# Building a nanobody interface on the HigB-2 toxin

The surface this binder covers is a mixed one. Its middle is greasy, with aromatic and aliphatic side chains on the target's strands and an adjoining helix. Around that lie charged and polar groups: lysines and an arginine on one side, acidic residues and tyrosines toward the end of the chain. A good binder has to satisfy both.

The target is HigB-2, the toxin half of a bacterial toxin–antitoxin pair, and the binder is a nanobody. Both the structures and the binding outcomes here are computed from models of the complex; none is a measurement.

Target sequence: MKFKTTSVFDKRIKKLLTEEEHTQMRQALADNPGFGVVMKNTGGVRKLRWAVGKKGKSGGARIIYYWHNAETENDEIYLLFAFLKKEQDNLTGKQKVELKKFIESEYKYEQDNE

Starting binder: EVQLVESGGGLVQAGGSLRLSCAASGFSLRYANTTWYRQAPGKEREWVAAILVIDITFYADSVKGRFTISRDNSKNTVYLQMNSLKPEDTAVYYCNVDRGLRRSGEFDYWGQGTQVTVSS

Backbone model:
Amino acid sequence: MKFKTTSVFDKRIKKLLTEEEHTQMRQALADNPGFGVVMKNTGGVRKLRWAVGKKGKSGGARIIYYWHNAETENDEIYLLFAFLKKEQDNLTGKQKVELKKFIESEYKYEQDNE
Amino acid sequence: EVQLVESGGGLVQAGGSLRLSCAASGFSLRYANTTWYRQAPGKEREWVAAILVIDITFYADSVKGRFTISRDNSKNTVYLQMNSLKPEDTAVYYCNVDRGLRRSGEFDYWGQGTQVTVSS
């Protein structure tokens, strides 16, 4: 299993999860890349709910990721964003459209002038 | 080539407001994540606010409710509206842009910064 991250994800996840929680989350995805729920109209982007326990500020983290099914021996998981439920619980329709465009830009490469 | 130019900094009284701009050339901010950072003398650079490609925004606790980040794709510019400024907001403010992937250094760019000074 190959993991890729955005810089925003890396900066954010250090504030949301302990090192142990982060390792457990990655292991859960390595064991089952389909664990998160596919969000409609996003081109296959998934939302994973993950517990954040230590400070009593429960509400859970939301991990936004894309599972790219390689035809070869290695799947790829792209960890895109992480946020708390209190920051935003659900994406709007407009946000889902923009997320779909983002994934198409990164994996489908239809636009050359970027 | 990619260029980021911050502007809008200056000297302002406590309680005042400023709007910073981060204008990009050489790529489109529509397909990028933009983050504002700040650094006061002798301190580590700290993140302030971020706007993602999907228009989700994040704020540091120290600025929530006072600062607002936004993007104008027609001008290829990200803004930081800073209200109710405090002396502790004094810093050089930098914008940072990446394309949402950590594959290439050419998509992780920084501007030169703009000075914000808040007097008491």
């Amino acid at each position: 299993m190959k993991f890729k991250t955005t810089s925003v994800f890396d900066k954010r996840i250090k504030k949301l999860l302990t090192e142990e929680e982060h390792t457990q989350m990655r292991q859960a995805l390595a064991d089952n890349p389909g664990f998160g729920v596919v969000m409609k109209n996003t081109g296959g982007v998934r939302k994973l709910r993950w517990a954040v326990g230590k400070k009593g500020k429960s509400g859970g983290a939301r991990i936004i990721y894309y599972w790219h099914n390689a035809e070869t021996e290695n799947d790829e998981i792209y960890l895109l964003f992480a946020f708390l439920k209190k920051e935003q619980d659900n994406l709007t329709g407009k946000q889902k459209v923009e997320l779909k465009k983002f994934i198409e830009s990164e994996y489908k490469y239809e636009q050359d002038n970027e | 080539e990619v260029q980021l130019v911050e502007s809008g900094g200056g000297l302002v009284q406590a309680g005042g407001s400023l709007r910073l701009s981060c204008a990009a050339s050489g790529f489109s901010l529509r397909y990028a994540n933009t983050t504002w950072y700040r650094q006061a003398p002798g301190k580590e650079r700290e993140w302030v606010a971020a706007i993602l490609v999907i228009d989700i925004t994040f704020y540091a606790d120290s600025v929530k409710g006072r600062f607002t980040i936004s993007r104008d794709n027609s001008k290829n510019t990200v803004y930081l509206q800073m209200n109710s400024l405090k002396p502790e907001d004094t810093a050089v403010y930098y914008c940072n842009v990446d394309r949402g992937l950590r594959r290439s250094g050419e998509f992780d760019y920084w501007g030169q910064g703009t000075q914000v000074t808040v007097s008491s």

Residues are numbered sequentially along each chain shown, not by an antibody scheme. The starting design is the first baseline, and a design replaces it only if predicted to bind better.

## The CDR3 tip

After I54F + L101R, does predicted binding to the target go down? In the baseline, the binder's I54 in CDR2 nestles against the target's F81, L91, E98 and L99, while L101 in CDR3 sits against Y78 and E106.

Result: Yes, it is predicted to go down, and by a lot. The model gives no trustworthy pose, so there are no new contacts to read. Phenylalanine may be too bulky for I54's place, but with two changes made together the blame can't be assigned. The baseline stays.

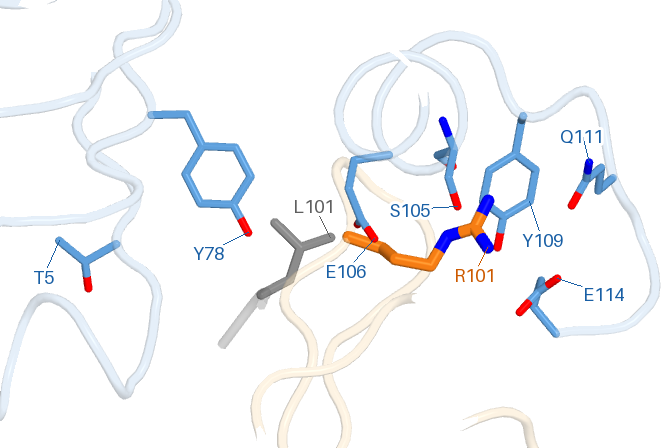
Close-up of L101R laid onto the earlier design's pose, with the old side chain gray, the new one orange and target residues T5, Y78, S105, E106, Y109, Q111 and E114 blue. Throughout, dashed lines are the polar contacts of just the one model drawn; the text goes by what most predictions agree on, which may be fewer bonds.

Is D55G + L101S predicted to strengthen or weaken binding? D55, in CDR2, has no lasting contact with the target. L101 still rests against Y78 and E106.

Result: Neither; predicted binding stays about the same. S101 only grazes E106, and the binder's Y37 loses its hydrogen bond to K11. Meanwhile, the neighboring R102 now lies against Y78 and Y107, which may make up for the lost leucine contacts. The baseline is unchanged.

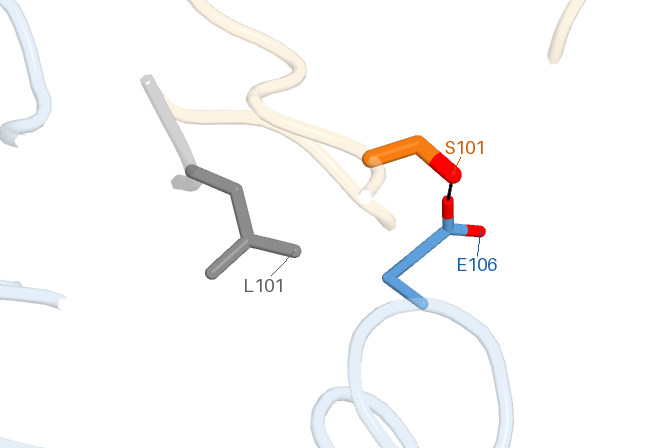
Close-up of L101S, with the old binder laid onto the new pose and target residue E106 drawn.

Will G100R + L101S let the binder engage the target more strongly? G100 merely brushes T5, T6 and F102, and L101 has the same contacts as before.

Result: Yes, more strongly, by prediction. The R100 side chain hydrogen-bonds to the backbone of T5 and lies along K4, T5 and Y78, despite the like charge of K4. R100's own backbone also hydrogen-bonds to Y107. S101 hydrogen-bonds to both the side chain and backbone of E106. Elsewhere, Y31 reaches F102 and E106, and R102 hydrogen-bonds to H68. A long, polar arginine plausibly adds contacts glycine can't, though the pair was tested together. Both changes carry forward in the new baseline.

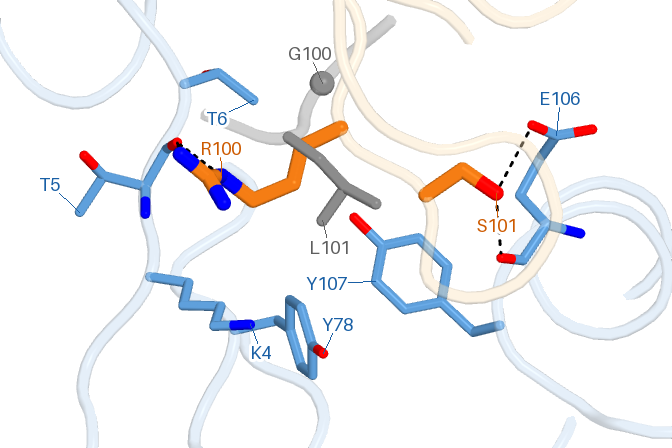
Close-up of L101S and G100R, with the old binder laid onto the new pose and target residues K4, T5, T6, Y78, E106 and Y107 drawn.

## Aromatic and polar anchors across the three loops

Claim: the Y31F design and the baseline bind the target about equally. True or false? Y31, in CDR1, lies against the target's F102, S105 and E106.

Result: True, about equally, as predicted. F31 keeps all three neighbors and adds K101. Tyrosine's hydroxyl has no listed hydrogen bond here, so the aromatic ring probably does most of the work. Y31 stays in the baseline.

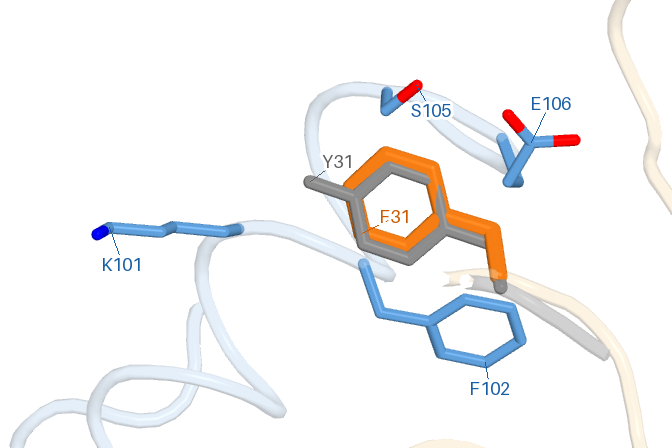
Close-up of Y31F, with target residues K101, F102, S105 and E106 drawn.

With L52W + D98N, does predicted binding go down? L52, in CDR2, sits against V8 and F81. D98, in CDR3, touches T6 and hydrogen-bonds to the side chain and backbone of S7.

Result: Yes, the model predicts a large drop. The complex has no reliable pose, so the new contacts are unknown. Tryptophan is much larger than leucine and may not fit, but D98N changed at the same time and the two can't be separated. The baseline holds.

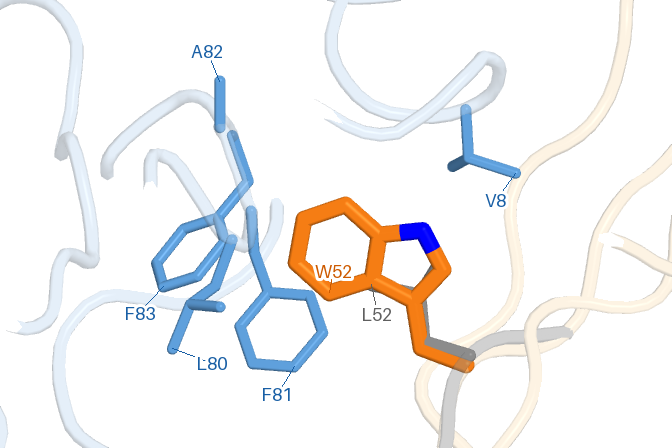
Close-up of L52W laid onto the earlier design's pose, with target residues V8, L80, F81, A82 and F83 drawn.

Is F58I + Y59S predicted to strengthen or weaken binding? Both residues are in CDR2: F58 sits against R12 and F83, and Y59 just grazes K15.

Result: Predicted to weaken it. I58 keeps R12 but loses F83, and S59 only skims R12. In CDR3, R100 loses K4 and R102 loses H68. The missing phenylalanine ring is a likely cause, though Y59S could contribute. Neither change is kept.

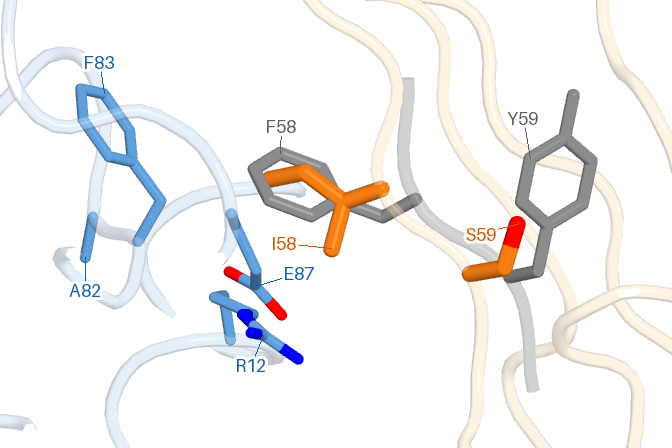
Close-up of F58I and Y59S, with target residues R12, A82, F83 and E87 drawn.

Will D98Q let the binder engage the target more strongly? D98 still touches T6 and hydrogen-bonds twice to S7.

Result: No, about as strongly, according to the prediction. Q98 preserves both hydrogen bonds and the T6 contact, and also lies against S7. N33 trades its V8 contact for a hydrogen bond to T6, A50 moves onto V8, and R102 loses its salt bridge with D112. Glutamine is polar too, which suggests that this spot doesn't need a negative charge. D98 remains in the baseline.

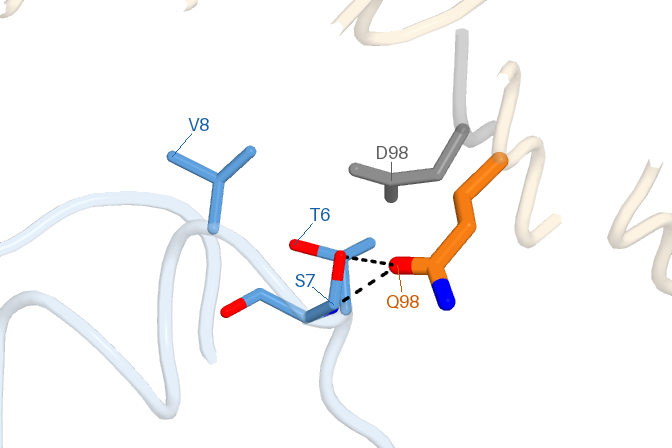
Close-up of D98Q, with target residues T6, S7 and V8 drawn.

Claim: the F58M design and the baseline bind the target about equally. True or false? F58 is again resting on R12 and F83, and this time it changes alone.

Result: False; the design is predicted to bind worse. M58 makes only glancing contact with R12, A82, F83 and E87. R30 loses its salt bridge with E98, R100 swaps K4 for T6, and R102's hydrogen bond moves from H68 to Y109. Methionine is greasy but not aromatic, so the ring itself seems to matter. F58 stays.

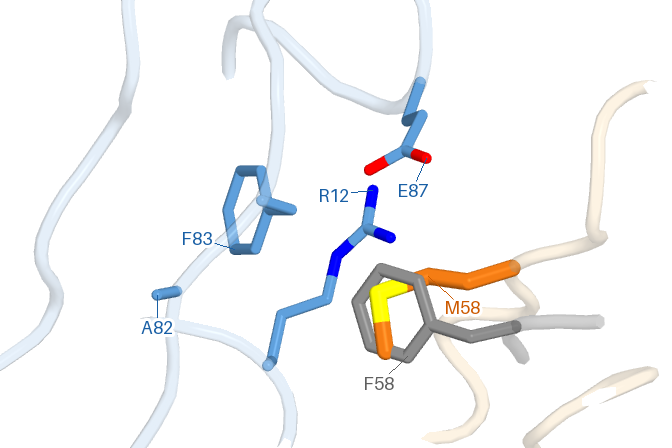
Close-up of F58M, with target residues R12, A82, F83 and E87 drawn.

After Y31V + D98G, is predicted binding going down? Y31 lies against F102, S105 and E106, while D98 holds S7 and touches T6.

Result: Yes, far down in the prediction, again without a dependable pose. Valine has no aromatic ring and glycine has no side chain to hydrogen-bond with S7. Either loss could hurt, and this design doesn't tell them apart. The baseline is retained.

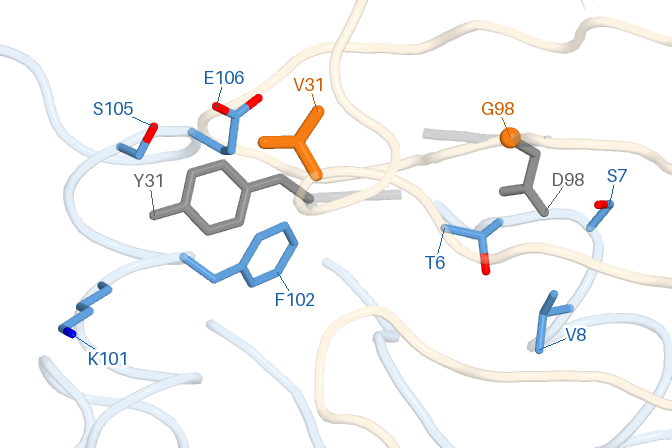
Close-up of Y31V and D98G laid onto the earlier design's pose, with target residues T6, S7, V8, K101, F102, S105 and E106 drawn.

## The interface center and its CDR2 frame

Is N33D predicted to strengthen or weaken binding? N33, in CDR1, sits against the target's V8.

Result: Predicted to weaken it. D33 still meets V8, but the whole pose shifts. T35 gains a hydrogen bond to K11 and I56 reaches F81 and L91, while R30 loses E98 and Y31 loses F102 and S105. A negative charge beside a greasy valine is probably unwelcome. N33 is kept.

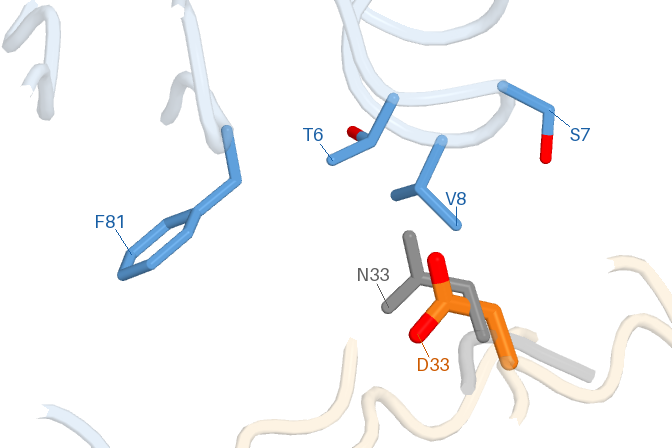
Close-up of N33D, with target residues T6, S7, V8 and F81 drawn.

Will F58Q + R102Y let the binder engage the target more strongly? F58 has its usual contacts with R12 and F83. R102, in CDR3, is much busier: it forms salt bridges with E76 and D112, hydrogen-bonds to H68 and to the backbone of Y107, and lies against H68, Y78, Y107 and Y109. Its backbone also pairs with that of E106.

Result: No, far less strongly, the model predicts, and it finds no credible pose. Tyrosine can't replace arginine's positive charge, and glutamine lacks phenylalanine's ring. Either could be responsible, so the baseline stands.

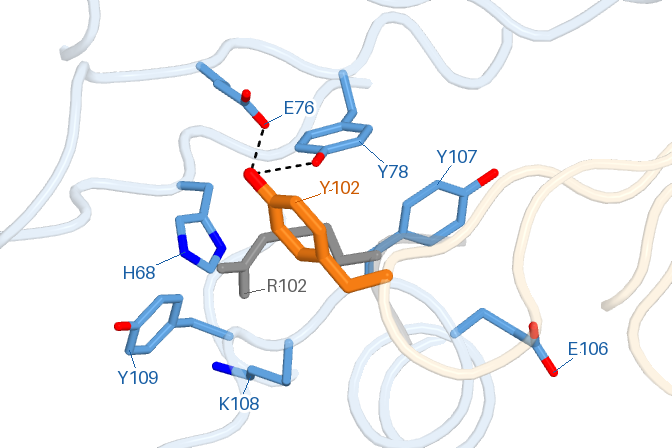
Close-up of R102Y, with target residues H68, E76, Y78, E106, Y107, K108 and Y109 drawn.

Claim: the T57P design and the baseline bind the target about equally. True or false? T57, in CDR2, has no lasting contact with the target.

Result: False; the design is predicted to bind better. P57 doesn't touch the target either. Nearby, I54 exchanges E98 for Q95, R100 leaves K4, and R103 loses a backbone hydrogen bond with E106. These contacts don't explain the gain; proline's rigidity may help hold the loop in shape. P57 joins the baseline.

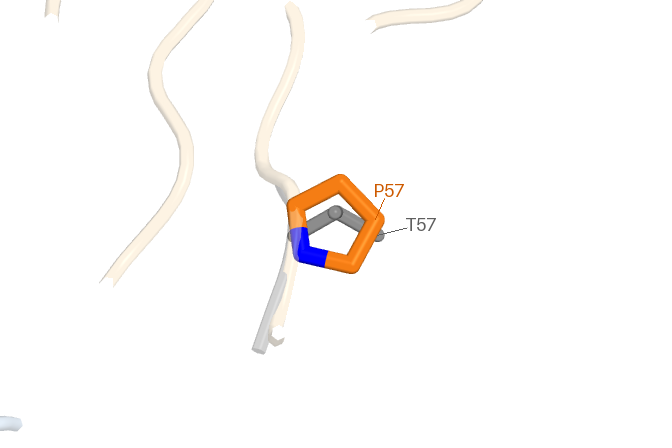
Close-up of T57P, where no target residue is close enough to be drawn.

With V53F + I54F, does predicted binding go down? In the new baseline, V53 sits against F81 and F102, and I54 against F81, Q95 and L99.

Result: Yes, a large predicted drop. F53 meets L99 and F102, and F54 meets L91, E98 and L99, but neither keeps F81. I56 picks up L91 and Q95, R100 touches T5, and W47 loses K11. Two bulky rings side by side may crowd this patch, though their effects can't be split. The baseline keeps V53 and I54.

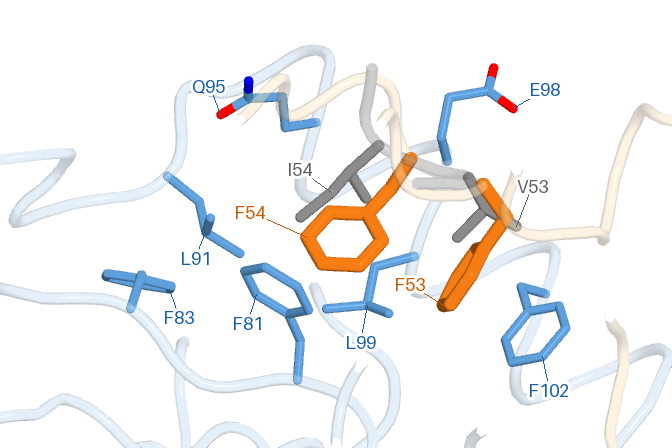
Close-up of I54F and V53F, with target residues F81, F83, L91, Q95, E98, L99 and F102 drawn.

Is N33A + S101A predicted to strengthen or weaken binding? N33 rests on V8, and S101 hydrogen-bonds to the side chain and backbone of E106.

Result: Predicted to weaken it, by a wide margin. A33 just brushes V8, and A101 has only a backbone hydrogen bond to K4. The pose shifts: I56 and F58 reach F81 and R100 hydrogen-bonds to T5, but Y31 loses E106, V53 loses F81, and D98 loses the backbone of S7. Alanine lacks serine's hydroxyl, a probable part of the loss, but N33A may share in it. Both originals stay.

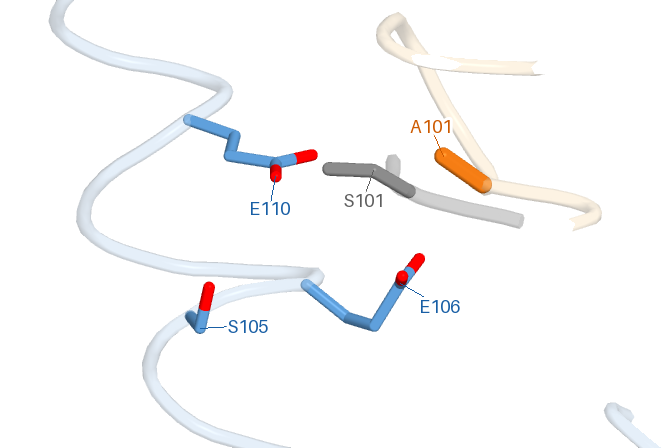
Close-up of S101A, with target residues S105, E106 and E110 drawn.

## The CDR2 rim and the end of CDR3

Will I56L + R103K let the binder engage the target more strongly? I56 sits against F83 and Q88, and R103 against E110.

Result: Yes, more strongly, in the prediction. L56 keeps the same neighbors. The K103 side chain hydrogen-bonds to the backbones of E104 and K108 and lies along E106 through Y109, while its backbone pairs with that of E106. I54's backbone bonds to Q95, F58 adds E87 and R100 bonds to T5; I54 loses F81 and D98 loses the backbone of S7. The richer contacts at K103 suggest that lysine suits this stretch, but I56L came with it. Both enter the baseline.

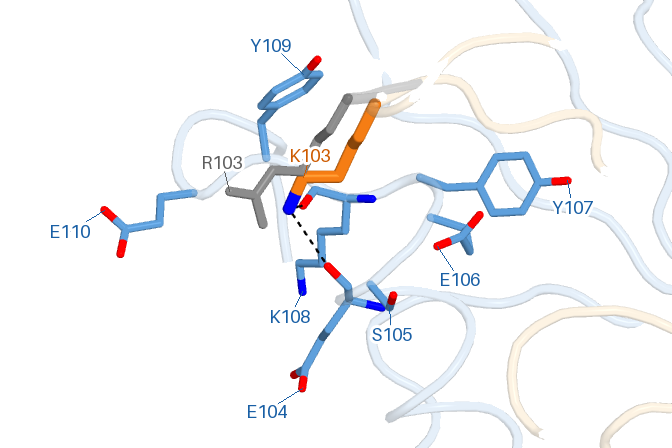
Close-up of R103K, with target residues E104, S105, E106, Y107, K108, Y109 and E110 drawn.

Claim: the Y31F + K103R design and the baseline bind the target about equally. True or false? Y31 touches K101, F102, S105 and E106, and K103 has the contacts just described.

Result: False; the design is predicted to bind far worse. F31 keeps every neighbor. R103 keeps its hydrogen bonds but no longer lies along E106 through Y109, and R102 loses D112, although R30 regains E98 and I54 regains F81. Arginine's bulkier head group may fit less well here, but the contacts hardly account for so large a drop, and the changes were paired. The baseline is unchanged.

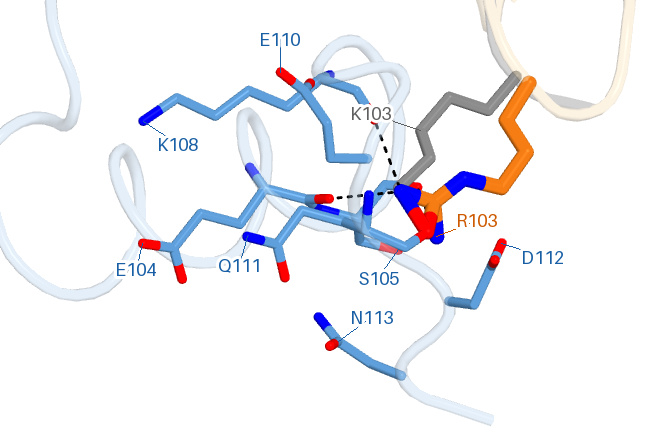
Close-up of K103R, with target residues E104, S105, K108, E110, Q111, D112 and N113 drawn.

The overall best is therefore the design with G100R, L101S, T57P, I56L and R103K, predicted to bind far better than the start.

Final binder: EVQLVESGGGLVQAGGSLRLSCAASGFSLRYANTTWYRQAPGKEREWVAAILVIDLPFYADSVKGRFTISRDNSKNTVYLQMNSLKPEDTAVYYCNVDRRSRKSGEFDYWGQGTQVTVSS

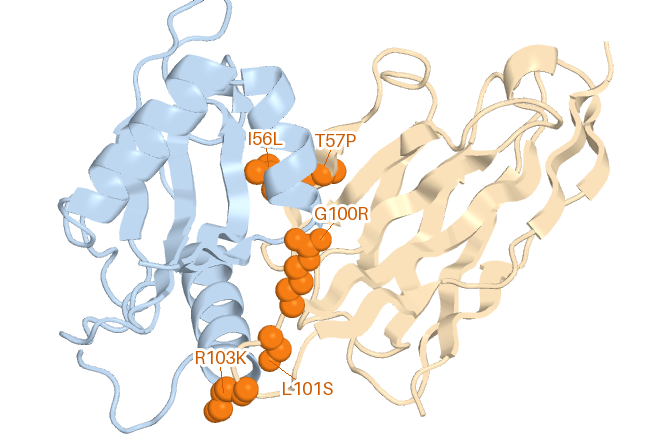
The whole final complex, with the target pale blue, the binder pale orange and the side chains that differ from the start shown as orange spheres.

## What this target wants from a binder

The predictions favor a greasy CDR2 with side chains of the right size. L52, V53, I54 and L56 cover V8, F81, F83 and L99, and the designs with larger aromatics at 52, 53 or 54 all fared far worse, though always as part of a pair. Position 58 is the exception that wants a ring: phenylalanine meets R12 and F83, and methionine alone was worse. Proline at 57 helps without touching the target.

In CDR1, position 31 favors an aromatic; tyrosine and phenylalanine were equivalent when swapped alone. Position 33 should stay uncharged beside V8, and asparagine is the safe choice.

CDR3 carries the polar work. Position 98 needs a side chain that can hydrogen-bond to S7, and aspartate and glutamine did equally well. Arginine at 100, serine at 101, arginine at 102 and lysine at 103 together engage T5 and the stretch from E104 to D112. Replacing 101, 102 or 103 in the improved designs went with large predicted losses, but each time alongside another change, so those lessons are likely rather than settled.